# Side-chain replacements in a minibinder against a DUF402 protein

The starting design was a helical minibinder of 93 residues, set against strands and loops of a DUF402 domain-containing protein from Nocardioidaceae. Nothing was measured at the bench; every structure and outcome described here was computed.

Target sequence: MAPRPDPRPVRVECQKWPHAPHWEFDAVLLGHDAVGTWLGITAGTLLASPTRAFNAAADHVTLVPHDAWWLATFYGHDPHRPFDVYVDIATPACWADESVVRAVDLDLDVIKGTTGRIWVDDEDEFAAHRVELGYPDEVVEQAVASCQEVLTAVTDGTGPFDGEHLAWIERLRQRRQDVER

Starting binder sequence: MVVNNPKYKKVFEELKKVFGEPDDAEKFEEIFKKYKITKDDILDLVEFVLEETDDDITIAAFWQLLWQYLKKQGLFELSLEAAALISKHYENK

The two are predicted to dock like this:
Amino acid sequence: MAPRPDPRPVRVECQKWPHAPHWEFDAVLLGHDAVGTWLGITAGTLLASPTRAFNAAADHVTLVPHDAWWLATFYGHDPHRPFDVYVDIATPACWADESVVRAVDLDLDVIKGTTGRIWVDDEDEFAAHRVELGYPDEVVEQAVASCQEVLTAVTDGTGPFDGEHLAWIERLRQRRQDVER
Amino acid sequence: MVVNNPKYKKVFEELKKVFGEPDDAEKFEEIFKKYKITKDDILDLVEFVLEETDDDITIAAFWQLLWQYLKKQGLFELSLEAAALISKHYENK
Repeated sequence: MAPRPDPRPVRVECQKWPHAPHWEFDAVLLGHDAVGTWLGITAGTLLASPTRAFNAAADHVTLVPHDAWWLATFYGHDPHRPFDVYVDIATPACWADESVVRAVDLDLDVIKGTTGRIWVDDEDEFAAHRVELGYPDEVVEQAVASCQEVLTAVTDGTGPFDGEHLAWIERLRQRRQDVER
Repeated sequence: MVVNNPKYKKVFEELKKVFGEPDDAEKFEEIFKKYKITKDDILDLVEFVLEETDDDITIAAFWQLLWQYLKKQGLFELSLEAAALISKHYENK
């Protein structure tokens, strides 16, 4: 299927349970595959939450799966960054319309460092928030299950964690060059 | 300028022993506590490490663990400053 002539901007609205504002930023729709929707975020993009803001240091892409409890962010090769892959465990993404996607961050992260080390992060934050914010037991069970599934997939390099993201990053970089002309 | 810090040298020597071990993040924190490394030391320690070694593998291991530590401590702005120092170092190489 041919891509649309003008790539669609997408607003990403990450939330904290159940719907408090968290990180928000602008992305561009790069395309779709069997796993989900690939979004591009260009260097310089403002990422803002109610208490913090910064500009993206590098081009990166985020995979929003059709029906899974995570969002995966991928960077290109750069040994000077601390990580290549950052997977947020989150509720399944909800598209408010074609241009706005929302998901509730559930604290746990699966991270692949540039050294190749893979770890789970923010387990203590998850433990605190499940009580303080009142995560339903089903949500807790899904978050833990998703974290284990993602950890295995990232470790094994299976599914979307097989390096395919590099082609999506190249697509973003080519699009950015075309716009800057 | 004189950039000689015996505390940072001891910290770095101990950190190099833990890189890649299963509990390296925990040991990283223990080393910072042992030598009383505070948030005010972080950028100076980064500069020390970048001057002390040219080994990219060692720098990457240090940075990964430091980034993980800073994230856990909620020191977001400091992590951005550390990233900038590392980026500047490689621009000058």

Binder helix 4 supplied most of the interface. Its Trp67 lay in a largely hydrophobic patch, Trp63 and Gln64 hydrogen-bonded to target loops, Gln68 rested on target Trp119, and Lys71 reached a cluster of aspartates. From helix 5, Phe76 and Leu80 met target Phe54, while Tyr90 lay against target His80. Asp24, in helix 2, paired with target Arg117. Each variant was compared with the baseline, meaning the best design up to that point.

## The rim of the interface

Replacing binder aspartate 24 with arginine made predicted binding far weaker. The aspartate had formed a salt bridge with target Arg117, and the variant could not be placed reliably on the target. Repulsion between the two arginines was a likely cause.

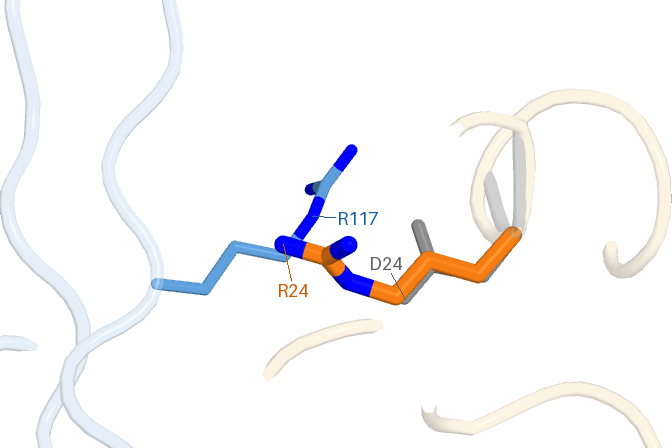
Aspartate 24 to arginine, overlaid on the baseline pose beside target Arg117, with the old side chain gray, the new one orange and the target blue. Dashes in these pictures mark polar contacts in a single prediction; the text follows the consensus of the predictions, so the two can differ.

Alanine 60 to glutamine, in binder helix 4, left predicted affinity about the same. The alanine had only grazed target Pro79 and Thr115. Glutamine packed against both and against Thr114, hydrogen-bonding to that residue's backbone and side chain. The new bonds may only have repaid the cost of taking an amide out of water, and the replacement was not kept.

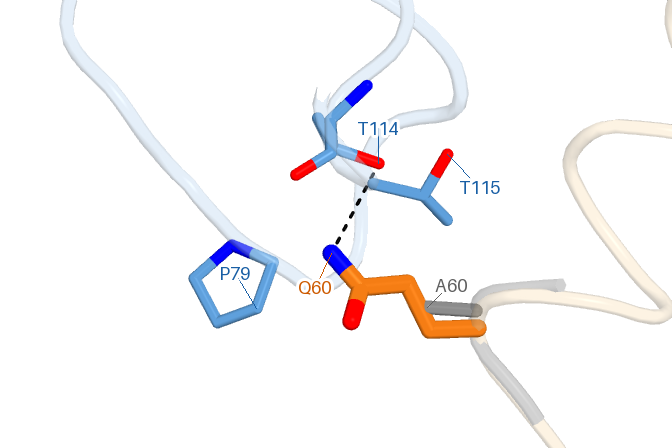
Alanine 60 to glutamine, with target Pro79, Thr114 and Thr115.

A variant changing glycine 74 to arginine, in a binder loop, scored level with the baseline and was set aside. A marginal contact with target Arg52 gave way to salt bridges with target Asp122 and Glu125. Ion pairs exposed to solvent often contribute little, which may have applied here.

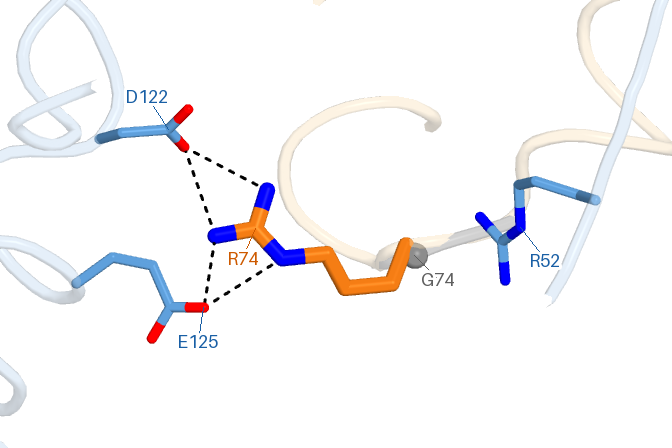
Glycine 74 to arginine, with target Arg52, Asp122 and Glu125.

With binder alanine 60 changed to glutamate, the modelled interaction got much weaker. Alanine had sat lightly against target Pro79 and Thr115; the variant had no dependable pose. Since the similarly sized glutamine had been tolerated, the negative charge was the probable cause, perhaps because target Asp78 lay nearby.

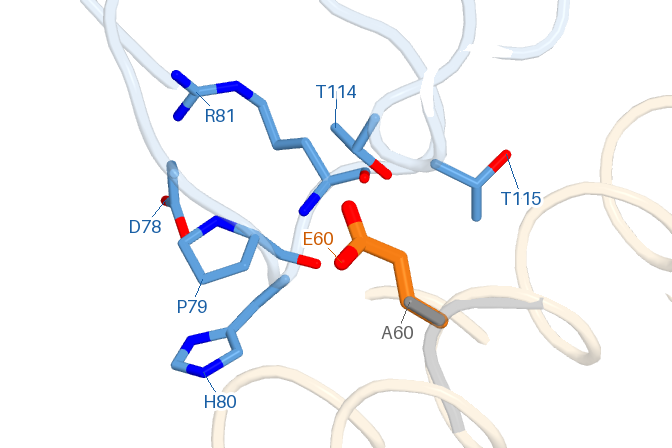
Alanine 60 to glutamate, overlaid on the baseline pose near target Asp78, Pro79, His80, Arg81, Thr114 and Thr115.

## The aromatic contacts and their surroundings

Isoleucine 86 to asparagine, in binder helix 5, scored far below the baseline. The isoleucine had merely brushed target His80, too little contact to explain why no convincing complex emerged. Asparagine is polar and a poor helix former, so it may have disturbed the binder's own fold.

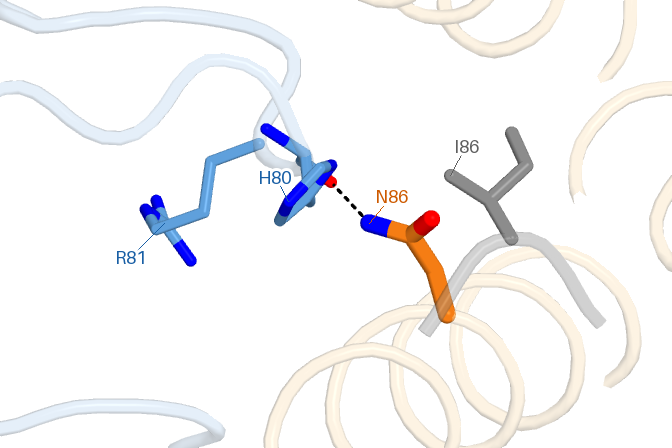
Isoleucine 86 to asparagine, with target His80 and Arg81.

Predicted affinity decreased sharply when binder phenylalanine 76 became leucine. The ring had packed against target Trp23, Arg52 and Phe54, and without it the binder's placement was uncertain. Aromatic rings and arginine offer flat faces, which probably suited phenylalanine better than a branched side chain.

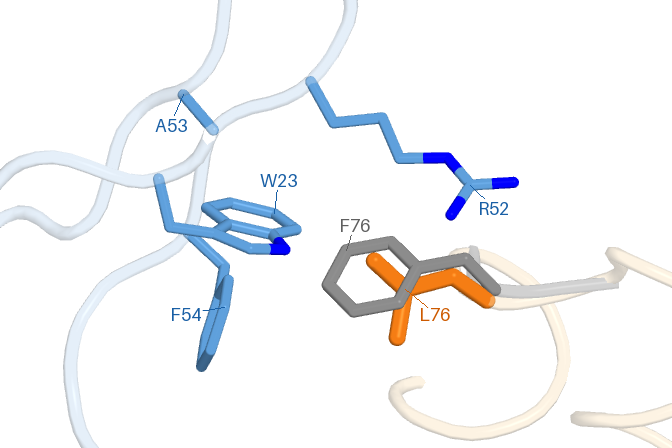
Phenylalanine 76 to leucine, overlaid on the baseline pose with target Trp23, Arg52, Ala53 and Phe54.

Tryptophan 67 to valine, in binder helix 4, underperformed badly in silico. The indole had spanned target Pro82, Phe83, Tyr86, Ile111 and Trp119, and the variant found no reliable docking position. Valine, though hydrophobic, was presumably much too small to cover this patch.

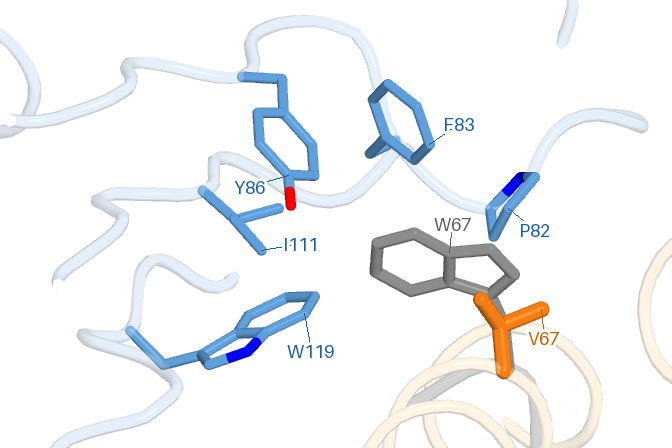
Tryptophan 67 to valine, overlaid on the baseline pose with target Pro82, Phe83, Tyr86, Ile111 and Trp119.

Changing binder leucine 80 to proline made predicted binding much weaker. Leucine had rested on target Phe54, whereas proline made no lasting contact. Elsewhere in the binder, Trp63 lost its hydrogen bond to the target His80 backbone, Lys71 its packing on target Tyr86, and Phe76 its packing on target Trp23, although Ser87 picked up target His80. Proline lacks the backbone NH that a helix needs, so it probably distorted helix 5 and shifted the interface.

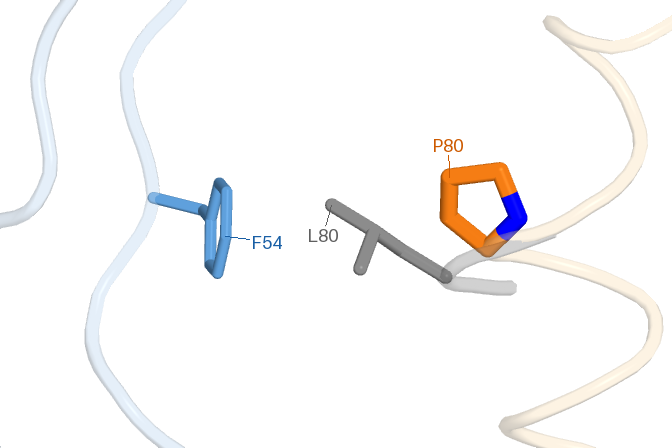
Leucine 80 to proline, with target Phe54.

Glutamate 77 to lysine, also in binder helix 5, scored below the baseline. Neither side chain touched the target consistently, so the contacts did not explain the decrease.

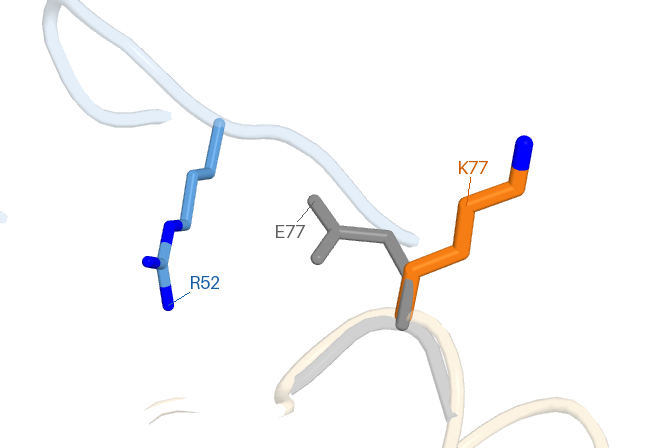
Glutamate 77 to lysine, with target Arg52.

When binder tryptophan 67 was replaced with glutamine, the modelled interaction became far weaker. No trustworthy pose remained once the ring had left the patch around target Phe83 and Trp119. Taken with the valine variant, this suggested that the site needed a broad nonpolar surface, which neither a small hydrophobe nor a flexible amide could supply.

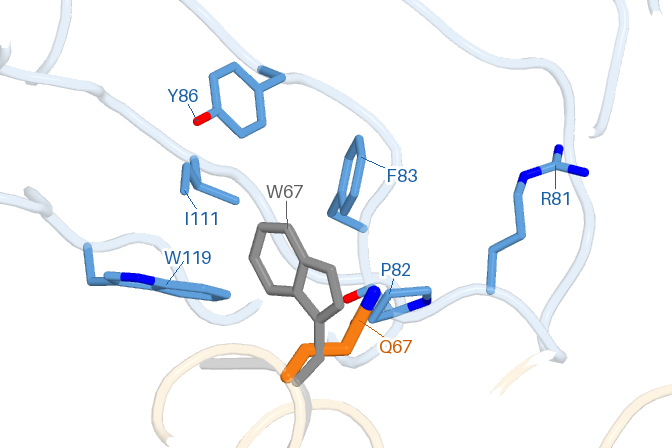
Tryptophan 67 to glutamine, overlaid on the baseline pose with target Arg81, Pro82, Phe83, Tyr86, Ile111 and Trp119.

Glutamate 21 to arginine, in a binder loop, made no appreciable difference to predicted affinity. Neither residue held a steady contact with the target, and the glutamate was retained.

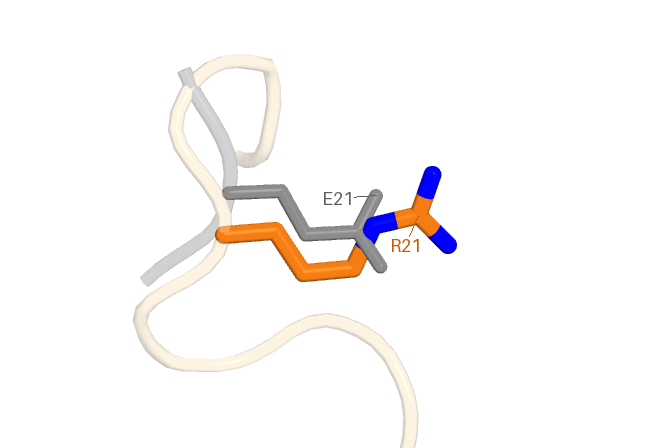
Glutamate 21 to arginine, with no target residue near enough to draw.

Predicted binding was weaker with binder phenylalanine 76 changed to glutamate. A salt bridge to target Arg52 replaced the ring's packing on Trp23, Arg52 and Phe54. Binder Ile86 and Ser87 settled against target His80, while binder Lys71 stopped packing on target Tyr86. The ion pair may have partly offset the missing ring, which would explain a smaller loss than with leucine.

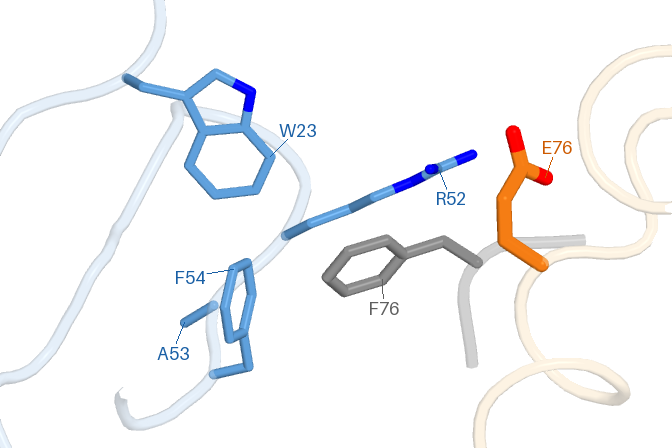
Phenylalanine 76 to glutamate, with target Trp23, Arg52, Ala53 and Phe54.

## Along helix 4

Binder lysine 71 to threonine scored far below the baseline, which was still the starting design. Lysine had hydrogen-bonded to target Tyr86 and formed salt bridges with Asp109, Asp121 and Asp122; the variant could not be positioned with confidence. Those losses may have mattered, but threonine also branches close to the backbone and could have destabilized the helix.

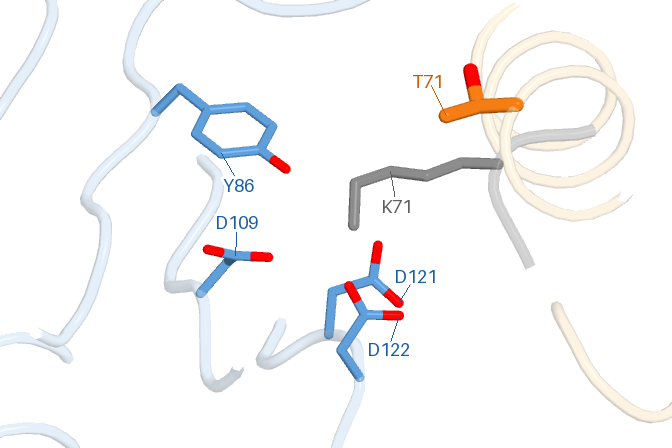
Lysine 71 to threonine, with target Tyr86, Asp109, Asp121 and Asp122.

Binder isoleucine 57 to glutamate increased predicted affinity, and this variant became the baseline. Neither residue made a persistent target contact. A hydrogen bond appeared elsewhere, between the backbone of binder Glu21 and target Arg117, but the contacts did not show how the replacement led to the gain.

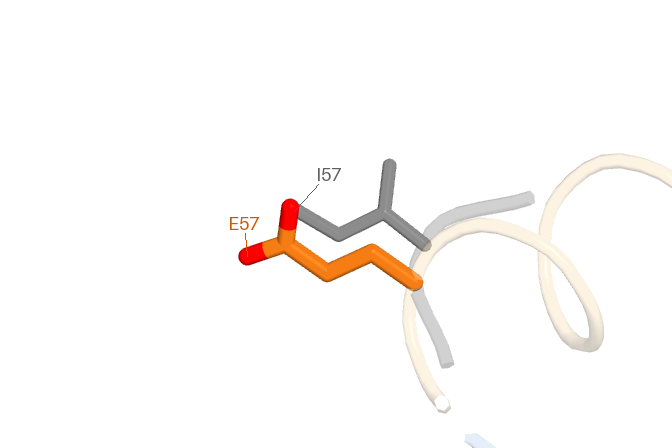
Isoleucine 57 to glutamate, with no target residue near enough to draw.

On the Glu57 baseline, binder lysine 71 to histidine scored about the same and was not adopted. Histidine kept none of lysine's contacts with target Tyr86, Ile111 or the aspartates. Binder Gln64 traded its hydrogen bond to the target Thr114 backbone for bonds to that residue's side chain and the Pro82 backbone. Binder Glu21 released target Arg117, and binder Trp63 left target Arg81. The lysine salt bridges thus appeared dispensable in this background, perhaps because the shift at Gln64 compensated.

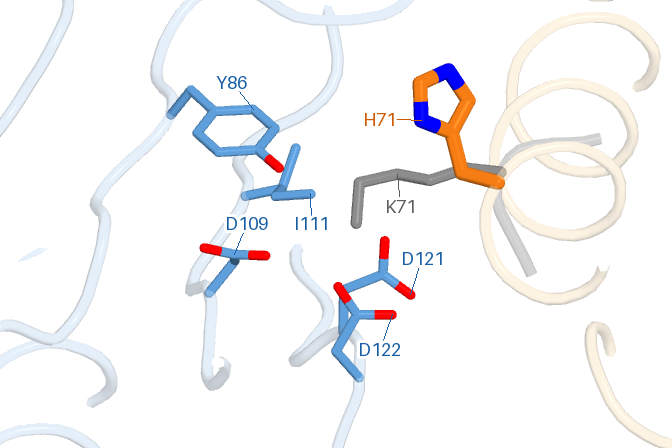
Lysine 71 to histidine, with target Tyr86, Asp109, Ile111, Asp121 and Asp122.

With binder glutamine 64 changed to glutamate, the modelled interaction got stronger, and the replacement was carried forward alongside Glu57. Glutamate preserved the hydrogen bonds to the target's Thr114 and Thr115 backbone and Thr115 side chain, and added packing and a salt bridge with Arg117. Binder Gln68 also gained a hydrogen bond to that arginine. A charge-matched side chain of nearly unchanged shape seemed to outweigh the contacts lost by binder Glu21, Trp63 and Leu80 with target Arg117, Arg81 and Phe54, respectively.

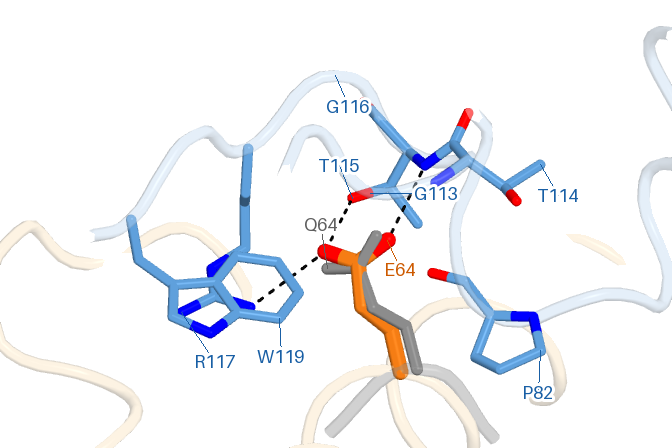
Glutamine 64 to glutamate, with target Pro82, Gly113, Thr114, Thr115, Gly116, Arg117 and Trp119.

## The flanks near target His80 and Arg117

Binder isoleucine 86 to methionine left predicted binding essentially unchanged, so isoleucine stayed. Both side chains only skimmed target His80. Tolerance of methionine but not asparagine suggested that the position needed a hydrophobic residue for the binder's own structure.

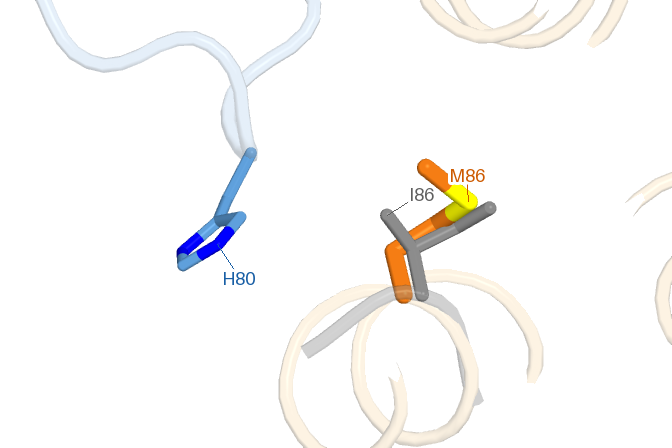
Isoleucine 86 to methionine, with target His80.

Binder aspartate 24 to proline outperformed the baseline in silico and was kept. Proline still lay against target Arg117 but could not form aspartate's salt bridge. Binder Glu64 stopped packing on the arginine while keeping its own salt bridge to it. That pairing may have made Asp24 redundant, and proline may have stiffened the local backbone, although the contacts alone did not account for the gain.

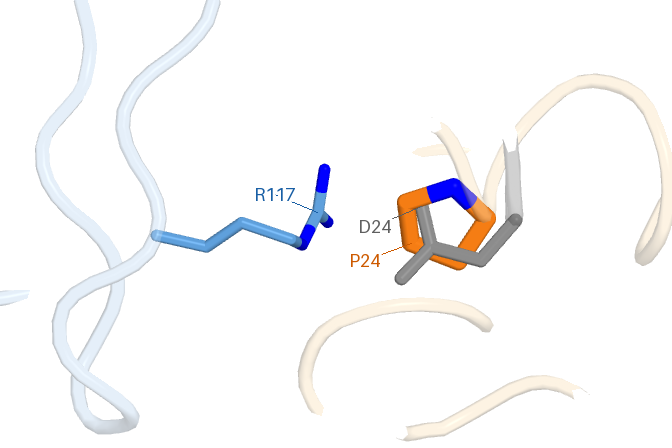
Aspartate 24 to proline, with target Arg117.

## The interface as a whole

The best design combined isoleucine 57 to glutamate, glutamine 64 to glutamate and aspartate 24 to proline. It scored far above the starting design, and its interface was predicted with confidence.

Final binder sequence: MVVNNPKYKKVFEELKKVFGEPDPAEKFEEIFKKYKITKDDILDLVEFVLEETDDDETIAAFWELLWQYLKKQGLFELSLEAAALISKHYENK

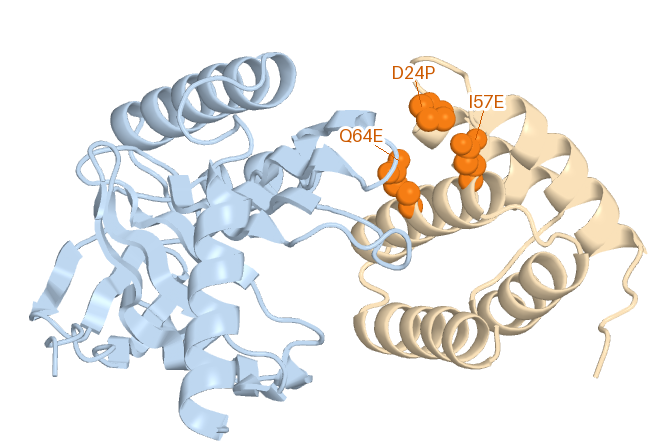
The final complex, with the target pale blue, the binder pale orange and the side chains that differ from the start as orange spheres.

The predictions favored a binder anchored by aromatic residues: Trp67 in the target patch of Pro82, Phe83, Tyr86, Ile111 and Trp119, and Phe76 against target Trp23, Arg52 and Phe54. Binder Trp63 and Tyr90 held the target's His80 loop, though neither was varied. Around target Arg117, the preferred arrangement was a carboxylate at binder position 64 that also bonded to the threonine loop, supported by Gln68 and with proline at 24. Glutamate was favored at binder position 57 without a steady contact. Binder Lys71 complemented the target's aspartates, but histidine did about as well where it was tried.

On the binder, the predictions disfavored removing either aromatic anchor, as well as arginine at 24, glutamate at 60, threonine at 71, lysine at 77, proline at 80 and asparagine at 86. Extra polar contacts at the rim, from positions 60 and 74, brought no clear increase in predicted affinity.